Researcher: The target is a response regulator receiver protein from Geobacteraceae, and the binder is a nanobody.

The target's sequence: MKKQRILVIDDDQTITTLLEGILEWAGFEVCLAGNAAEANKYIWDGVKPALIILDVMMPFLSGEKVAEIYKSNEATRDIPILYASAKSEGELQALVELTGACGYLQKPFGASRVVAAVRKILG

The starting nanobody: EVQLVESGGGLVQPGGSLTLSCAASGFSISGAFMAWYRQAPGKKRELVAFIEDNGKTLYMDSVKGRFTISRDNAKNSVYLQMNSLRAEDTAVYYCAAFDILLRRQSWGQGTLVTVSS

In silico complex, binder last:
Amino acid sequence: MKKQRILVIDDDQTITTLLEGILEWAGFEVCLAGNAAEANKYIWDGVKPALIILDVMMPFLSGEKVAEIYKSNEATRDIPILYASAKSEGELQALVELTGACGYLQKPFGASRVVAAVRKILG
Amino acid sequence: EVQLVESGGGLVQPGGSLTLSCAASGFSISGAFMAWYRQAPGKKRELVAFIEDNGKTLYMDSVKGRFTISRDNAKNSVYLQMNSLRAEDTAVYYCAAFDILLRRQSWGQGTLVTVSS
């Protein structure tokens, strides 16, 4: 039985470690990247993630720009994106609408909110 | 100095019980999410039990009903009560603290639990 793969892109190792534990507990395979460049191997290696959890506030290339890049490319545009950010809910909702993401998780979040949001997208 | 120190590990027979303790110093756990992880030889470290700053808990399925995580903010400590222990529970158990807003994680050095007849 294949586990669905989730890619977490966040420069904060506290977040990536926490999400890895929660999502593996929930039955997912998890890949971690600290930025878009590190994420490339999980995007382009032939087995795409079923979902990307994407930090908005990253140095050099923001999550909004990463989402725009993925949505503009035929190979990646169908991968659902869930933002994770400390921005206000109003800002996050606007960002979801602008970029075509599937939703958001506002930091700080607990395990139940993470799992519920992911399962809403993936089933 | 920020520290988490686990204690309470040891050798126990199948069906037995242990209580693990994790004492924090250099910071207050009251605002942190606390967790126990374990790592068996040759295996990846895995989340066992998690307790949020508000007391909500999460357990891996194989330990539900057998393990209970708790926190005592006044003693700056976190506990894992392990009952009905099985051979597959054998691992080094780690206490971890996560403060998302401060972007801080802290880990203890681990305490060995061996379940063997």

What is the site like?

Modeller: On the target, helical residues including L18, I22, W25 and A111 form a largely nonpolar surface beside the K107 to G110 loop, with acidic D11, D12, E20 and E24 nearby. Numbering is sequential along each chain, with no antibody scheme. Nothing here comes from an assay: structures and binding effects alike are predictions.

Researcher: Take the start as the working design. Does L58->K, in the binder's CDR2, weaken the interaction?

Modeller: Yes, it is predicted to. Leucine rests against the target's W25, whereas the lysine variant has no reliable modelled placement. A charge probably makes a poor substitute for a hydrocarbon beside that aromatic ring. L58 stays.

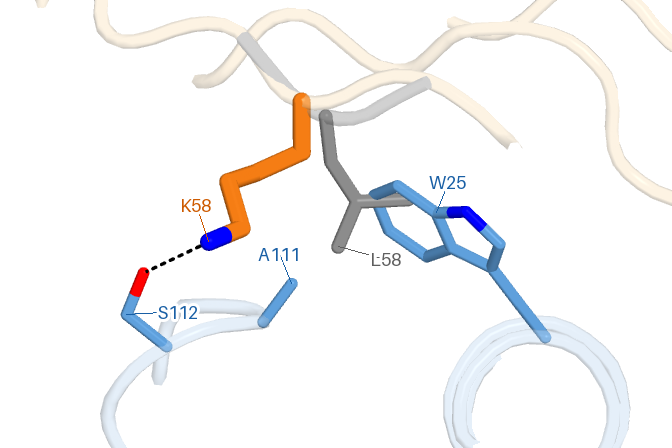
L58->K near the target's W25, A111 and S112, with the old side chain gray, the new one orange and target residues blue. Dashes in these pictures mark polar contacts in a single prediction; the text goes by what most predictions agree on, which may be fewer bonds.

Researcher: Would one anticipate D99->F, in CDR3, to bind less well than the working design?

Modeller: No, comparable binding is anticipated. Either residue only grazes the target's T14. The binder's L58 gains contact with the target's A111, without evident benefit, so D99 stays.

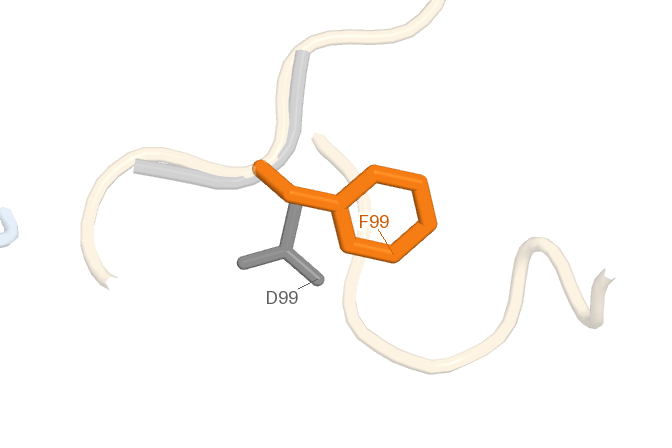
D99->F, with no target residue close enough to be drawn.

Researcher: Pick the word for binding with F98->T, also in CDR3: stronger or weaker?

Modeller: Much weaker, by prediction. The phenylalanine lies across the target's T14, T17 and L18, and with threonine no dependable complex emerges. A small polar side chain presumably cannot cover that stretch of helix. F98 is retained.

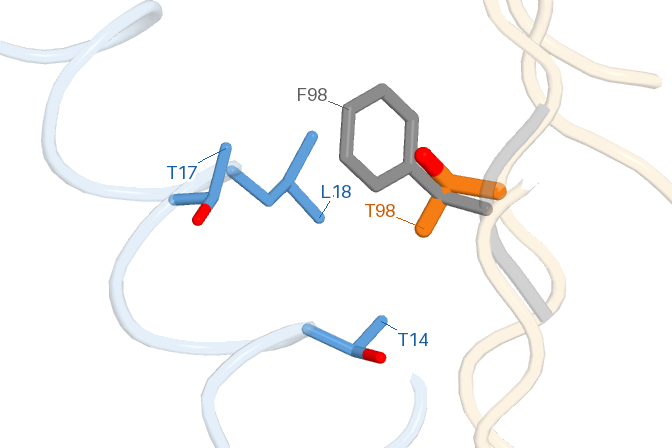
F98->T beside the target's T14, T17 and L18.

Researcher: Suppose someone swaps in F33->M, in CDR1. Is that an upgrade for binding?

Modeller: Yes, a predicted upgrade. Phenylalanine touches the target's F109; methionine meets its L18 instead, while the binder's I100 picks up F109. The flexible nonpolar chain may fit this space better than a rigid ring. M33 joins the working design.

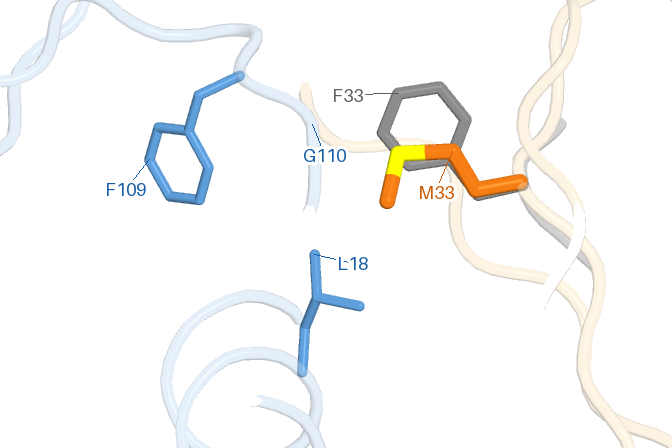
F33->M with the target's L18, F109 and G110.

Researcher: Does R103->G, in CDR3, weaken the interaction?

Modeller: Yes, severely in the prediction. Arginine forms salt bridges with the target's D11 and D12, leans on D12, and hydrogen-bonds through its backbone to T14. The glycine variant cannot be placed with confidence, plausibly because the acidic loop loses its positive partner. R103 stays.

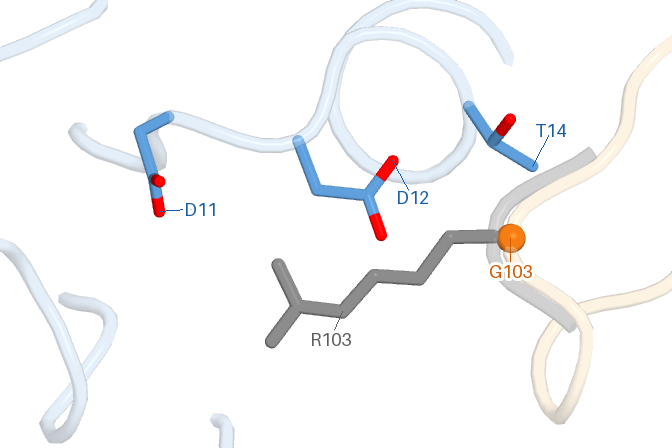
R103->G near the target's D11, D12 and T14.

Researcher: Would one expect poorer binding from R104->L, next door?

Modeller: Yes, far poorer binding is expected. R104 hydrogen-bonds to the target's T14 through its backbone, which leucine could also do, yet the variant's binding position becomes uncertain. The contacts do not explain this loss. Arginine remains.

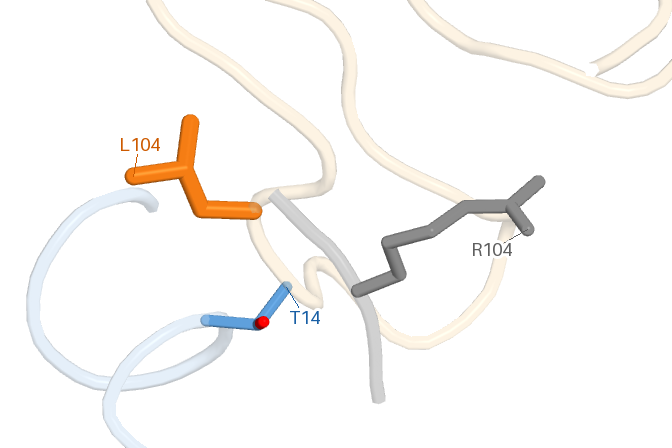
R104->L near the target's T14, with the variant laid onto the earlier design's pose.

Researcher: Stronger or weaker with K56->D, in CDR2?

Modeller: Neither; predicted binding is about equal. Both residues only skim the target's S112, which may be why reversing the charge matters so little. K56 stays.

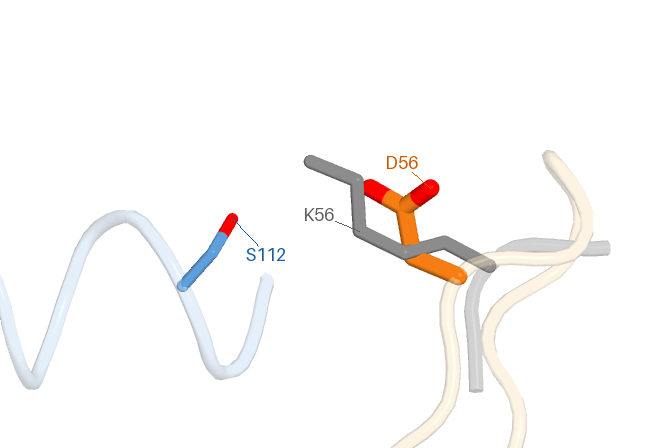
K56->D beside the target's S112.

Researcher: Suppose F98->Y goes into CDR3. Would that be an upgrade?

Modeller: No, a large predicted downgrade. Phenylalanine covers the target's T14, T17 and L18, but tyrosine yields no trustworthy arrangement. Its added hydroxyl may crowd the helix or be buried without a partner. Together with threonine, this suggests that both shape and nonpolar character matter, and F98 stays.

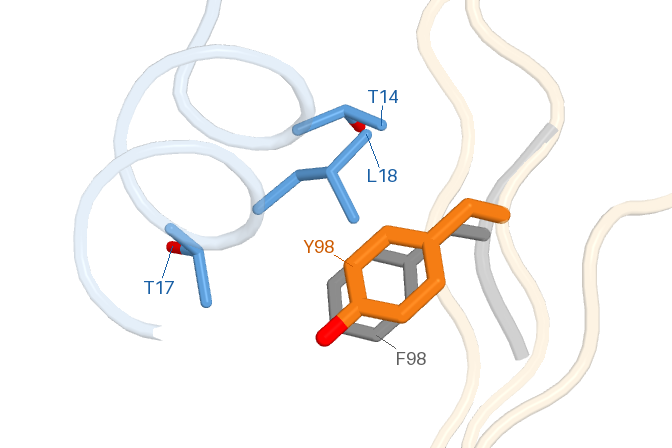
F98->Y with the target's T14, T17 and L18.

Researcher: Does L101->Y, in CDR3, loosen the interaction?

Modeller: Yes, the modelled interaction weakens. Tyrosine keeps leucine's contact with the target's P108, but the binder's framework L47 loses the target's G21. The larger ring may shift how the nanobody sits. L101 is kept.

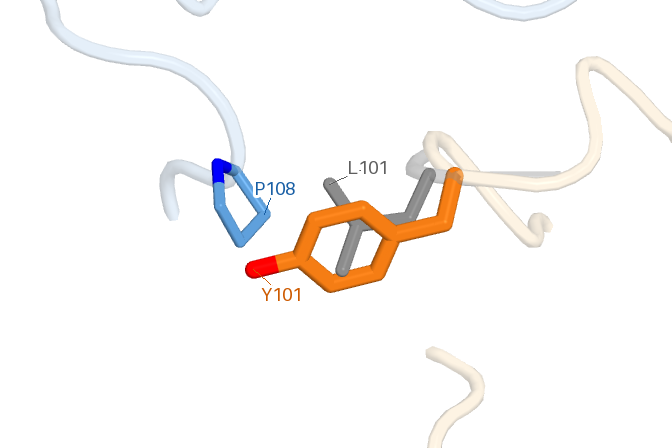
L101->Y beside the target's P108.

Researcher: Would one anticipate weaker binding from Y59->S, in CDR2?

Modeller: No, similar binding is anticipated. The hydrogen bond to the target's W25 comes from the binder's backbone and survives with serine, so the ring seems dispensable. The working design is unchanged.

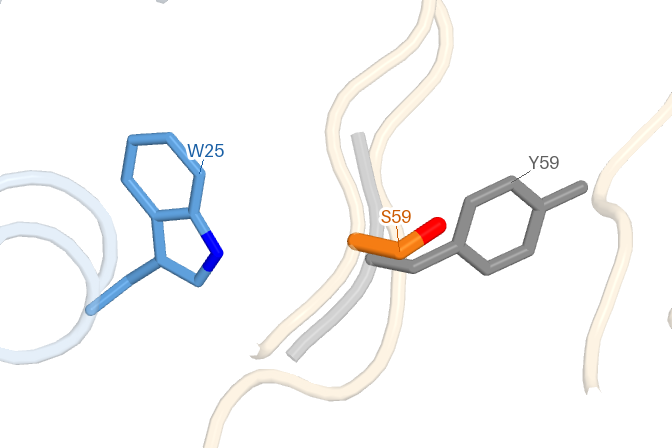
Y59->S near the target's W25.

Researcher: Which word fits D99->Y, in CDR3: stronger or weaker?

Modeller: Neither; computed binding is about level. Tyrosine, like aspartate and phenylalanine, merely brushes the target's T14, suggesting that this side chain contributes little to the interface. D99 remains.

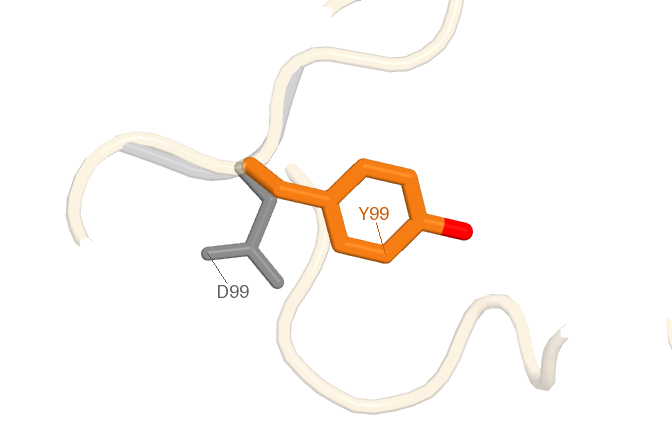
D99->Y, with no target residue near enough to appear.

Researcher: Suppose someone swaps in Y59->F, in CDR2. An upgrade?

Modeller: No, more of a wash in the prediction. Removing the hydroxyl leaves the backbone hydrogen bond to the target's W25 intact. The mutation is not carried forward.

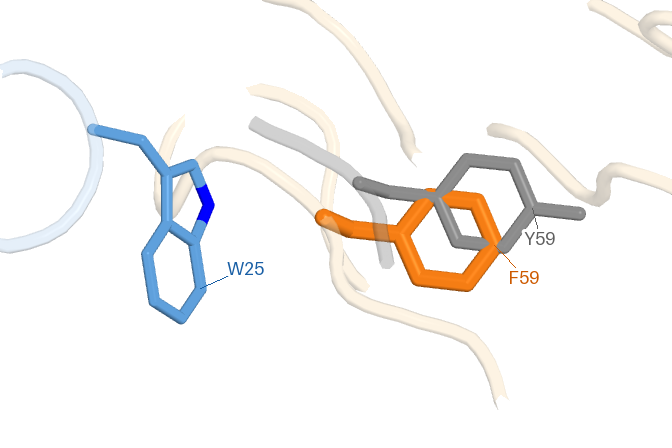
Y59->F beside the target's W25.

Researcher: Does Y59->G weaken the interaction?

Modeller: No, it is predicted to tighten. The contacts do not show why: the backbone bond to the target's W25 gives way to a faint touch, and the binder's F98 and Q105 stop resting on the target's T14. Since serine and phenylalanine make little difference, glycine's backbone freedom may let the nanobody settle differently. G59 joins M33 in the working design.

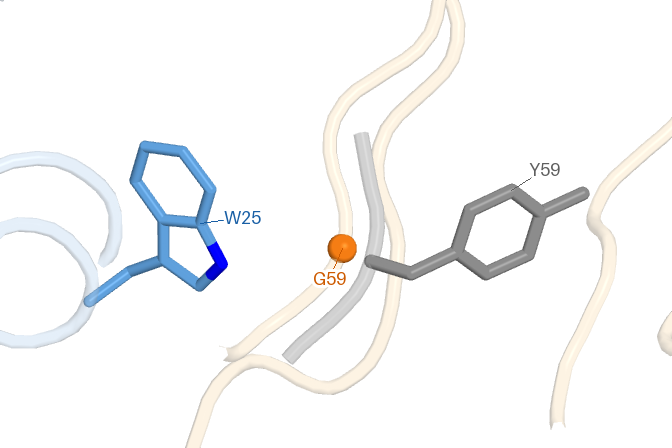
Y59->G with the target's W25.

Researcher: Would one expect the F50->I variant, changed in CDR2, to bind less well?

Modeller: No, one would expect far better binding. Phenylalanine contacts the target's L18 and A111; isoleucine keeps A111 and trades L18 for I22, while the binder's M33 gains the target's G110. A smaller, branched side chain may let these nonpolar surfaces mesh more closely. I50 is carried forward.

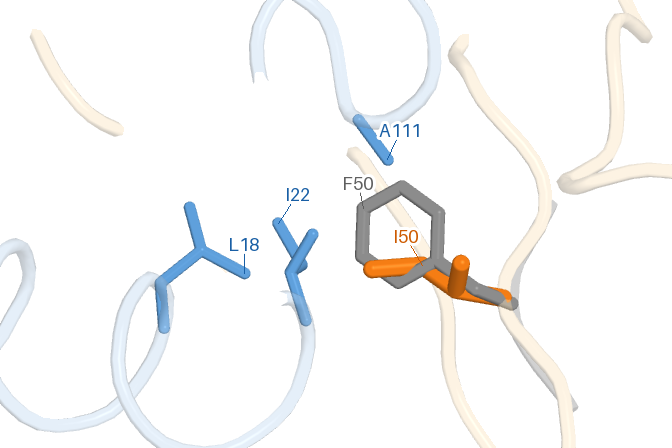
F50->I among the target's L18, I22 and A111.

Researcher: Stronger or weaker for E52->L, in CDR2?

Modeller: Far weaker, as modelled. In the working design, glutamate lies against the target's G110 and hydrogen-bonds to the backbone of A111 and S112, as well as the S112 side chain. Leucine keeps only the G110 contact. The binder's M33, L47 and I50 also lose the target's G110, W25 and I22, respectively. The carboxylate probably anchors CDR2 at the start of that helix, where backbone amides need acceptors that leucine's side chain lacks. E52 stays.

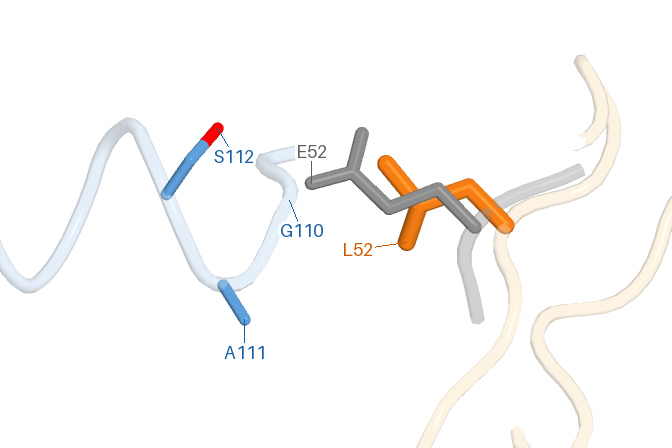
E52->L near the target's G110, A111 and S112.

Researcher: Suppose L58->M goes into CDR2. Would binding improve?

Modeller: No, it is a predicted downgrade. Leucine now nestles among the target's W25, A111, S112 and V115. Methionine keeps all but S112, and the binder's E52 loses its hydrogen bond to that serine's side chain. The binder's Q105 regains the target's T14, apparently without compensating. As unbranched lysine also fares worse, leucine's compact branched shape may matter. L58 stays.

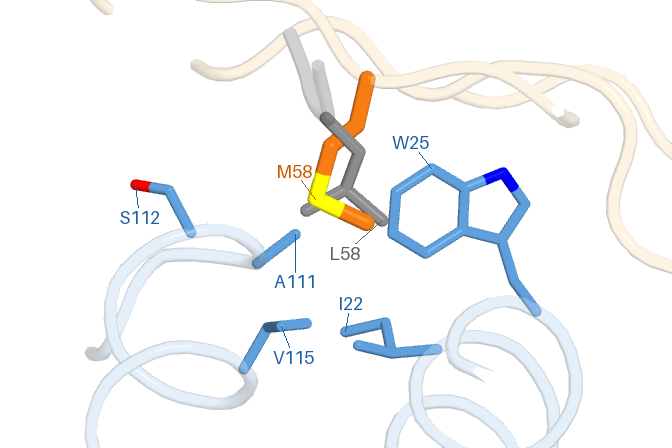
L58->M with the target's I22, W25, A111, S112 and V115.

Researcher: Which design is best overall?

Modeller: The one carrying F33->M/F50->I/Y59->G. It is predicted to bind far better than the start, and its interface is modelled with confidence.

Its sequence: EVQLVESGGGLVQPGGSLTLSCAASGFSISGAMMAWYRQAPGKKRELVAIIEDNGKTLGMDSVKGRFTISRDNAKNSVYLQMNSLRAEDTAVYYCAAFDILLRRQSWGQGTLVTVSS

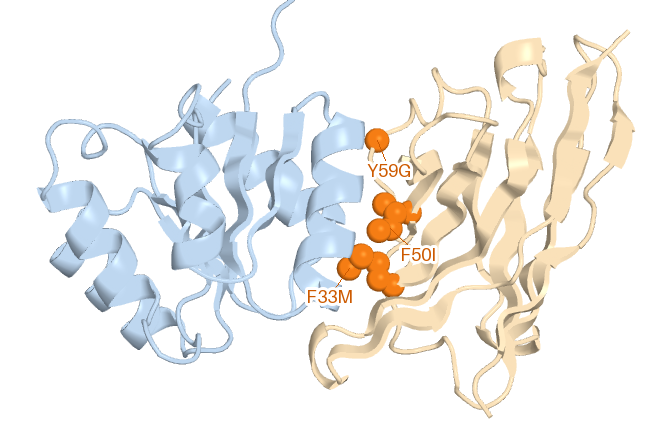
The whole final complex, with the target pale blue, the binder pale orange and the side chains that differ from the start as orange spheres.

Researcher: So what does this target want from a binder?

Modeller: The predictions favor closely fitting nonpolar side chains in the middle of the site: methionine at binder position 33 against the target's L18 and G110, isoleucine at 50 against I22 and A111, leucine at 58 beside W25, and phenylalanine at 98 over T17 and L18. At 101, leucine is preferred to tyrosine against P108.

Around these they favor polar anchors, with the binder's E52 accepting hydrogen bonds from the target's A111 and S112, and R103 pairing with the target's D11 and D12. The binder's K44 forms salt bridges to the target's E20 and E24, while binder residues L47 and I100 add packing and Q105 adds hydrogen bonds, though no variant tests those positions. Glycine is favored at 59, and positions 56 and 99 seem indifferent to the mutations tried.

The predictions argue against phenylalanine at 33 or 50, lysine or methionine at 58, and threonine or tyrosine at 98. They also disfavor removing the charged side chain at 52, 103 or 104, even though R104 meets the target only through its backbone.